The surface this nanobody covers on the Rhodococcus antibiotic biosynthesis monooxygenase is made of helices and adjoining loops. It offers a hydrophobic patch, exposed backbone for hydrogen bonds, and several charged side chains.

Target sequence: MKYIRLNGRMTFEPKHFEEVAKICHINAEDARQHPGLLEYSFWANAAKDTIYIHEHYADNDALINHLNNMNSGAVTRLLELVTLGTMECAAEDCPETRAALEAFGSPVNYYTPLARR

Starting nanobody: EVQLVESGGGLVQPGGSLTLSCAASGFAVSEAIMAWYRQAPGKKRELVAGIYRDGSTGYMDSVKGRFTISRDNAKNSVYLQMNSLRAEDTAVYYCATFEMNFGGPDGRARLEILWGQGTLVTVSS

Folding the sequences together gives this model.
Amino acid sequence: MKYIRLNGRMTFEPKHFEEVAKICHINAEDARQHPGLLEYSFWANAAKDTIYIHEHYADNDALINHLNNMNSGAVTRLLELVTLGTMECAAEDCPETRAALEAFGSPVNYYTPLARR
Amino acid sequence: EVQLVESGGGLVQPGGSLTLSCAASGFAVSEAIMAWYRQAPGKKRELVAGIYRDGSTGYMDSVKGRFTISRDNAKNSVYLQMNSLRAEDTAVYYCATFEMNFGGPDGRARLEILWGQGTLVTVSS
């Protein structure tokens, strides 16, 4: 099983925090229906101008399914309010995973296994 | 309209070489993620090689060192050079590109893989 872990952040003006948080709640609730999505969580900083995103997929099929089932309206509105930072992807080397993430359009840094317990 | 037209398939002996070509229209290959997939009889379609927007490449393990993906931006084309061919490389090969579509009719985002018609490669004595 080839787990995929993504960490990212999005930044925005603090005046948009309440609306951004609502969208994060919508996306988190919607994601409960996505098979193989093992973690999908949003974490706010104290200044309420940054949200860290943690995603954990069982495999590439789970990632593809998530990308094929996002709420377009919610994602489109979110992208109007925030700046997406570079995603940090820790996964086994998988060319198809990289192609899928790059199709989404976010910059991605890729890391493969070095050591783990 | 996006089109991908594969060519160059055929019959080749084990250990032989073959070059597949993919002519793209409706978009620039220099601005896209391009890939070759293959589908053997009774098997799922699988990614063989990818070339990314920055020009870097990736390969499935079983073809590393034998296959090379490349693109020619002036001809708007992508190639797969296949060397040291084996019987298990027999498949229909598809040129593909990836696109996120946010305008789907059901209100859902879609990761679309756009395919060509395919070109058959048979590796046999």

All structures and effects described here come from computation, not experiment. Numbering runs sequentially along each chain, not by an antibody scheme, and residues are the binder's unless marked as the target's. Each design is built on and compared with the working design, the best so far.

## Design 1: Tyr52Phe/Arg110Gln

In CDR2, Tyr52 hydrogen-bonds to the backbone of target Pro95 and lies against target Arg98, Ala99 and Glu102. In CDR3, Arg110 grazes target Leu67 and Asn68. With the starting nanobody as the baseline, Tyr52Phe/Arg110Gln keeps predicted affinity about level and is not retained.

Phe52 loses the hydrogen bond but keeps the packing and extends it to target Pro95, while Gln110 stays peripheral. The ring may matter more than its hydroxyl.

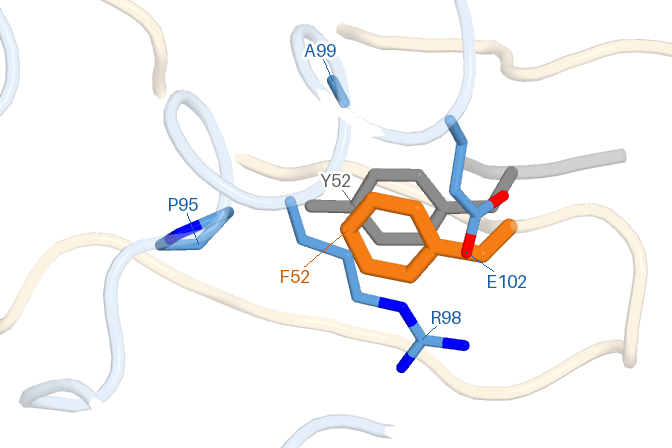
Tyr52Phe, with the old side chain gray, the new one orange, and target Pro95, Arg98, Ala99 and Glu102 blue. These views use one predicted model apiece and draw its polar contacts as dashes; some don't hold up in repeat predictions, and the text doesn't count them.

## Design 2: Ile33Leu

Ile33, in CDR1, rests on target Ala99, Glu102 and Ala103. With Ile33Leu, the modelled association seems to deteriorate, so isoleucine stays.

Leucine misses target Ala103, framework Tyr37 loses target Glu96, and Tyr52 loses target Ala99. Moving the side chain's branch point probably disturbs the fit along this helix.

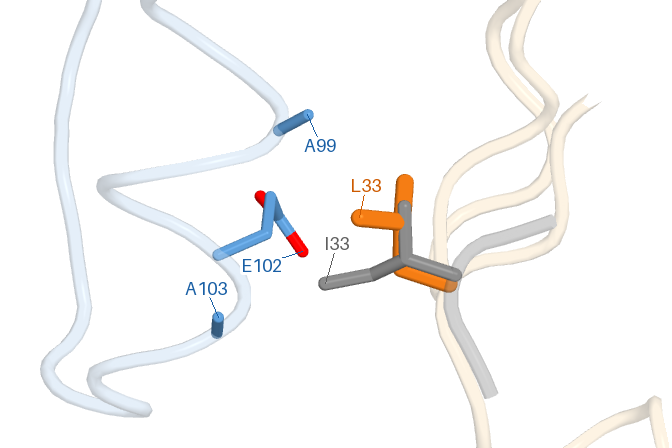
Ile33Leu beside target Ala99, Glu102 and Ala103.

## Design 3: Arg110Lys

Arg110 only brushes target Leu67 and Asn68. Arg110Lys is predicted to leave the complex essentially unchanged and is set aside. Lysine keeps the positive charge and is equally marginal, suggesting that this side chain contributes little.

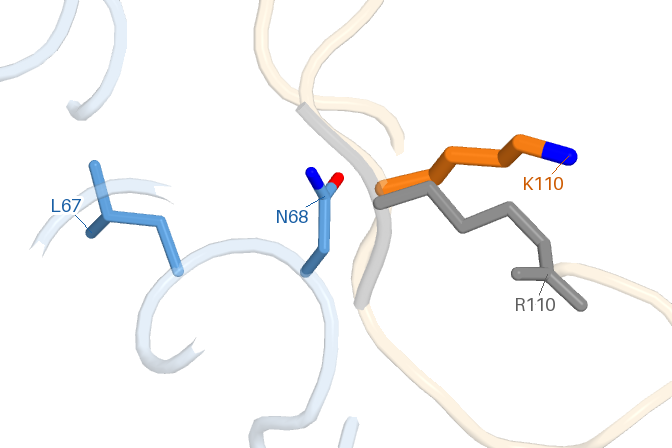
Arg110Lys near target Leu67 and Asn68.

## Design 4: Ala109Thr

Ala109, in CDR3, sits against target Met70, and its backbone hydrogen-bonds to target Met70 and Ser72. The expected effect of Ala109Thr is stronger binding, and it enters the working design.

Threonine preserves those contacts and adds hydrogen bonds to the backbone of target Leu67 and Met70. Nearby, Phe102 reaches target Leu79 and Gly107 bonds further with target Ser72. The hydroxyl plausibly pins CDR3 to the target loop.

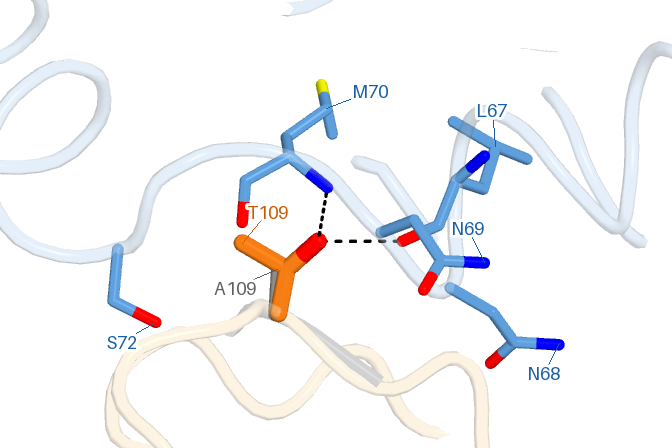
Ala109Thr with target Leu67, Met70 and Ser72.

## Design 5: Glu99Arg/Arg108Lys

In CDR3, Glu99 skims target Ala103, while Arg108 forms a salt bridge with target Asp30, lies along target Asn69 and hydrogen-bonds to its backbone. Relative to the working design, Glu99Arg/Arg108Lys raises predicted affinity, and both edits are carried forward.

Arg99 remains peripheral. Lys108 keeps the packing and a backbone bond to target Ser72 but gives up arginine's polar side-chain contacts. The contacts do not explain the gain, and neither edit can be credited alone.

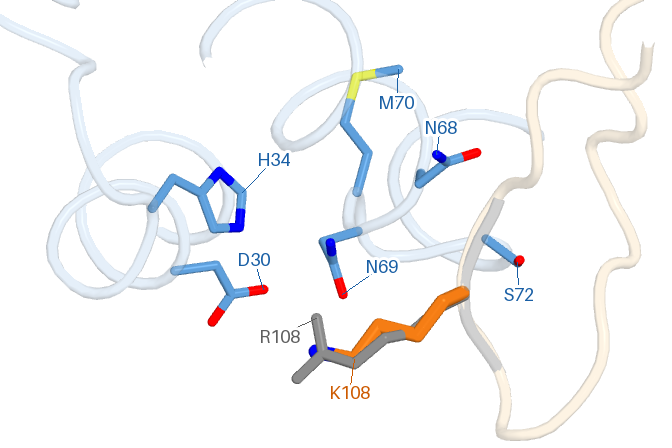
Arg108Lys with target Asp30, Asn69 and Ser72.

## Design 6: Thr109Ala

Thr109 bonds through its hydroxyl to the backbone of target Leu67 and Met70, and now also touches target Val75. With Thr109Ala, the computed association seems to weaken, so threonine remains.

Alanine loses these contacts, and Phe98 comes away from target Ala100. The reversal suggests that threonine still helps alongside the newer edits.

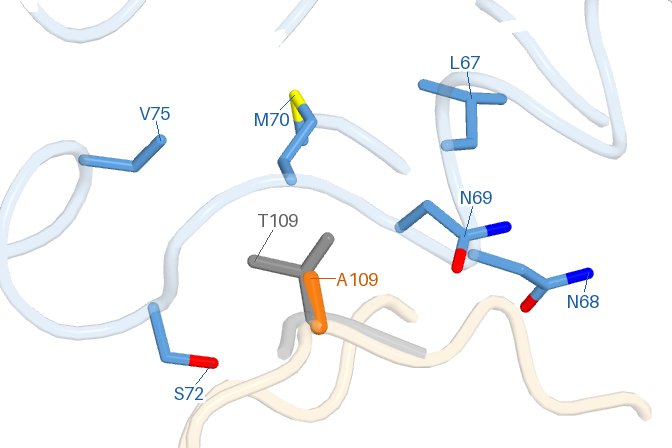
Thr109Ala with target Leu67, Met70 and Val75.

## Design 7: Ile33Val

Ile33 spans target Ala99, Glu102 and Ala103. The predicted outcome of Ile33Val is a complex about as stable as before, and the edit is not kept.

Valine loses target Ala103, while Arg53 gains a salt bridge with target Glu102. Leucine loses the same alanine contact, so valine's better showing may reflect the beta branching it shares with isoleucine.

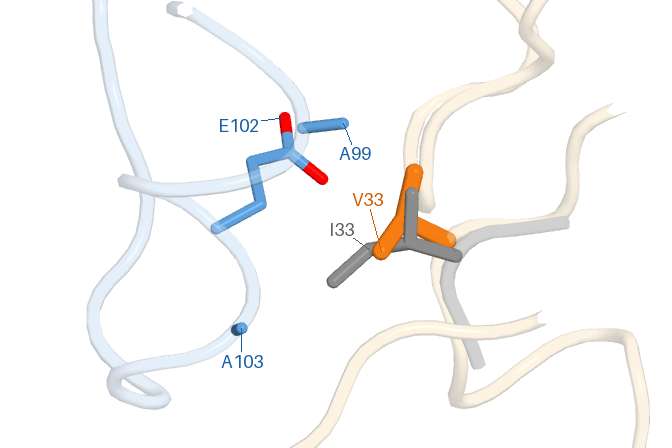
Ile33Val beside target Ala99, Glu102 and Ala103.

## Design 8: Tyr59Phe

Tyr59, in CDR2, scarcely reaches target Pro95. After Tyr59Phe, binding is expected to be neither stronger nor weaker, and the working design stands.

Phenylalanine is just as peripheral, so the hydroxyl appears dispensable. Phe98 picks up contact with target Glu96 without evident benefit.

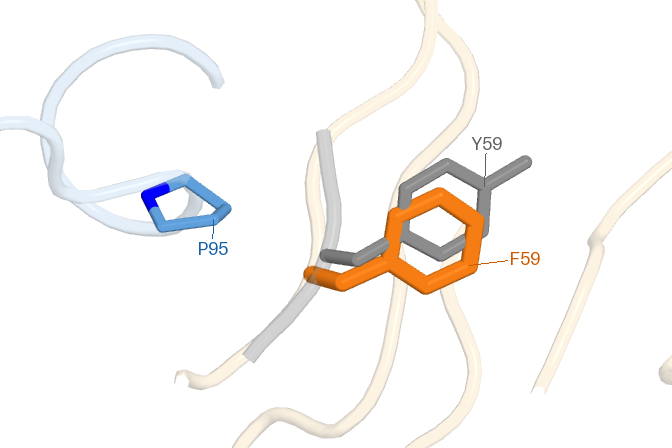
Tyr59Phe near target Pro95.

## Design 9: Met100Val

Met100, in CDR3, nestles against target Leu67 and Phe104. Compared with the working design, Met100Val sharply lowers predicted affinity and is dropped.

Valine touches target Ala103 and Phe104 but not Leu67, and binder Leu111 loses target Ile64 and Leu67. A short, branched side chain probably cannot span this hydrophobic patch.

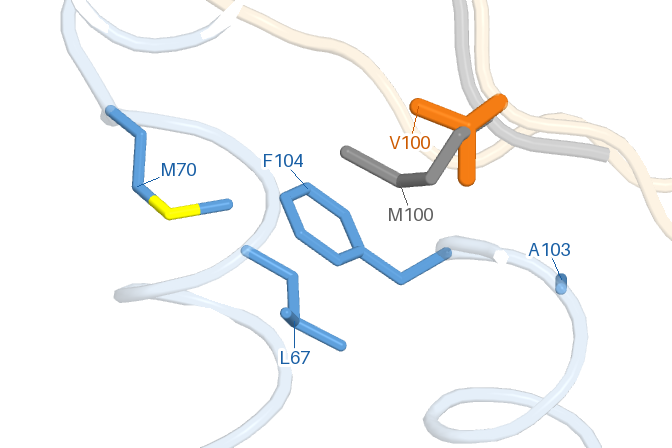
Met100Val with target Leu67, Ala103 and Phe104.

## Design 10: Met100Leu/Lys108Arg

Met100 bridges target Leu67 and Phe104, and Lys108 lies against target Asn69. With Met100Leu/Lys108Arg, the modelled association seems to deteriorate greatly, and neither edit is kept.

Arg108 restores the salt bridge to target Asp30, but Leu100 misses target Leu67. Framework Lys64 also loses its salt bridge to target Asp93, and Phe98 loses target Ala100. Leucine's shorter reach is a plausible cause, though Arg108 may contribute.

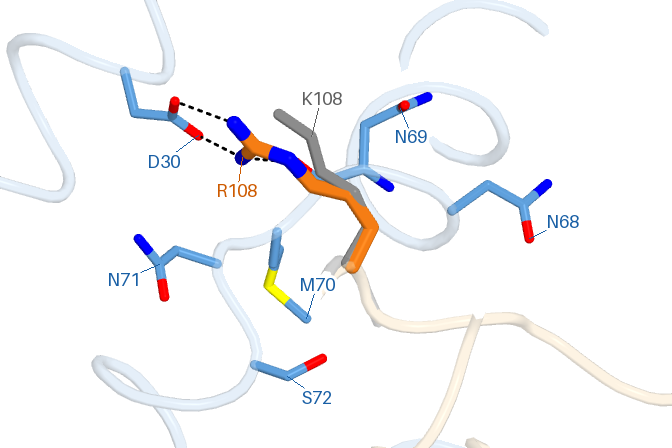
Lys108Arg with target Asp30, Asn69 and Ser72.

## Design 11: Ile33Leu

Ile33 still contacts target Ala99, Glu102 and Ala103, now in a nanobody with an edited CDR3. Here Ile33Leu is predicted to destabilize the complex severely and is discarded.

Leucine again misses target Ala103. Tyr37 loses its hydrogen bond to target Glu96, Tyr52 its contact with target Ala99, and Lys64 its salt bridge. A small change of shape apparently spreads across the interface.

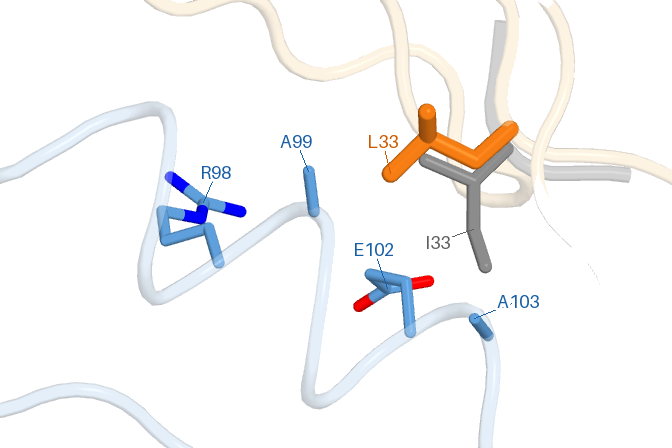
Ile33Leu with target Arg98, Ala99, Glu102 and Ala103.

## Design 12: Leu111Trp

Leu111, in CDR3, fits among target Ile64, Leu67 and Ala100. The expected effect of Leu111Trp is much weaker binding, so leucine stays.

Tryptophan keeps those partners and adds target Ala99. However, Ile33 loses target Ala103, and Tyr52 loses target Ala99 and its hydrogen bond to target Pro95. The bulky ring likely gains contact by displacing its neighbours.

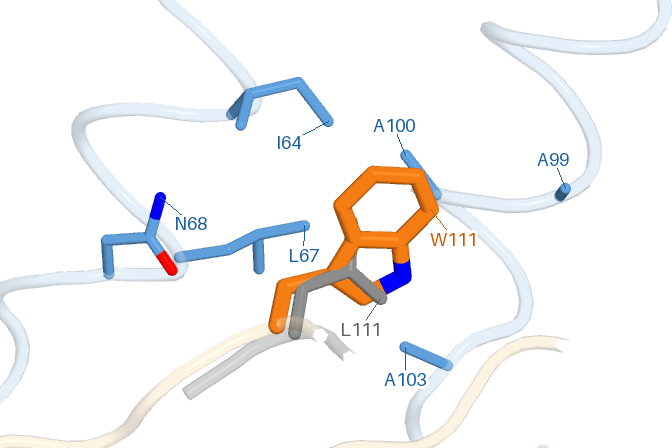
Leu111Trp among target Ile64, Leu67, Ala99 and Ala100.

## Design 13: Arg53Asn/Arg110Gln

Arg53, in CDR2, hydrogen-bonds to the backbone of target Glu102, and Arg110 now leans on target Asn68. Arg53Asn/Arg110Gln keeps predicted affinity near that of the working design and is not adopted.

Asn53 has no steady partner, Gln110 makes only glancing contact, and binder residues 107 to 109 lose hydrogen bonds to target Ser72. The contacts do not explain why these losses are tolerated.

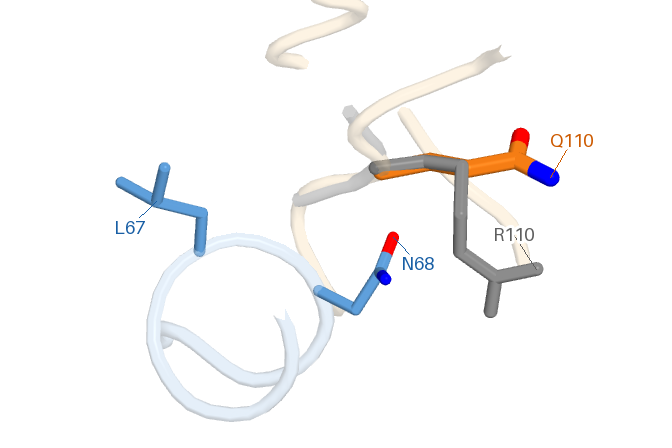
Arg110Gln near target Leu67 and Asn68.

## Design 14: Gly103Asn

Gly103, in CDR3, just grazes target Ser72. With Gly103Asn, the computed association seems to improve, and the edit joins the working design.

Asparagine only brushes target Ser72 and Thr76, so contacts offer little explanation. Replacing a flexible glycine may steady the loop.

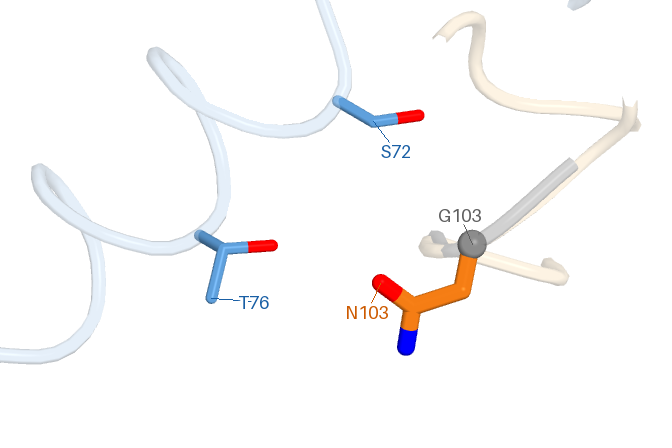
Gly103Asn near target Ser72 and Thr76.

## Design 15: Met100Trp/Asn103Arg

Met100 contacts target Leu67 and Phe104, while Asn103 skims target Ser72 and Thr76. The predicted outcome of Met100Trp/Asn103Arg is a less stable complex, and both edits are dropped.

Trp100 keeps methionine's partners and adds target Met70, while Arg103 stays marginal. Yet Leu111 loses target Ile64 and Leu67, and Phe98 loses target Ala100. Crowding by tryptophan is plausible, but the edits' effects cannot be separated.

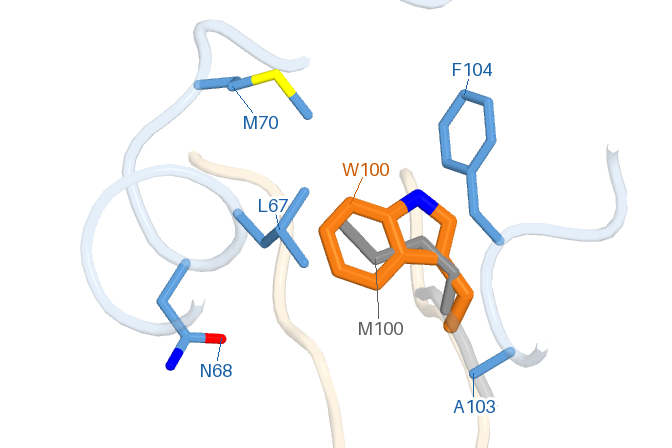
Met100Trp with target Leu67, Met70 and Phe104.

## Design 16: Arg53Lys/Met100Val

Arg53 bonds to the backbone of target Glu102, and Met100 rests on target Leu67 and Phe104. Arg53Lys/Met100Val is expected to make binding far weaker and is not retained.

Lys53 loses the hydrogen bond, and both Val100 and Leu111 miss target Leu67. Met100Val alone causes a large predicted loss, so it probably accounts for much of this one.

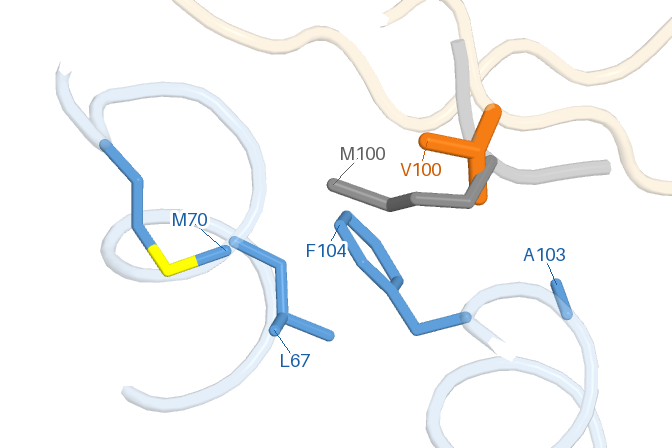
Met100Val beside target Leu67, Met70, Ala103 and Phe104.

## The resulting nanobody

The best design carries Glu99Arg/Gly103Asn/Arg108Lys/Ala109Thr. It is predicted to bind far better than the starting nanobody, with a confidently modelled interface.

Final sequence: EVQLVESGGGLVQPGGSLTLSCAASGFAVSEAIMAWYRQAPGKKRELVAGIYRDGSTGYMDSVKGRFTISRDNAKNSVYLQMNSLRAEDTAVYYCATFRMNFNGPDGKTRLEILWGQGTLVTVSS

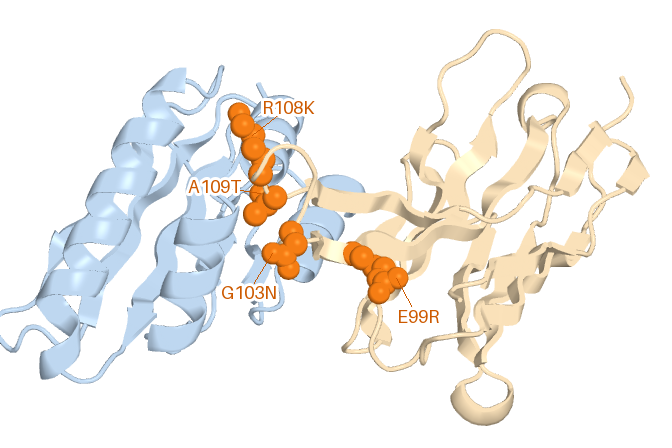
The final complex, with the target pale blue, the binder pale orange and the edited side chains as orange spheres.

The predictions favor hydrophobic side chains of closely matched shape. Long, flexible Met100 and medium-sized Leu111 cover the patch around target Ile64, Leu67 and Phe104, with aromatic Phe102 alongside. Against the helix bearing target Ala99, they favor beta-branched isoleucine or valine at binder position 33 and accept tyrosine or phenylalanine at 52. The backbone of target Leu67 and Met70 suits a small hydrogen-bond donor, threonine, at binder position 109.

Asn103 and the Arg99/Lys108 pair are also favored, for less clear reasons, while positions 53, 59 and 110 appear tolerant. The predictions argue against leucine at 33, tryptophan at 111 and valine at 100, and, from paired edits only, against leucine or tryptophan at 100.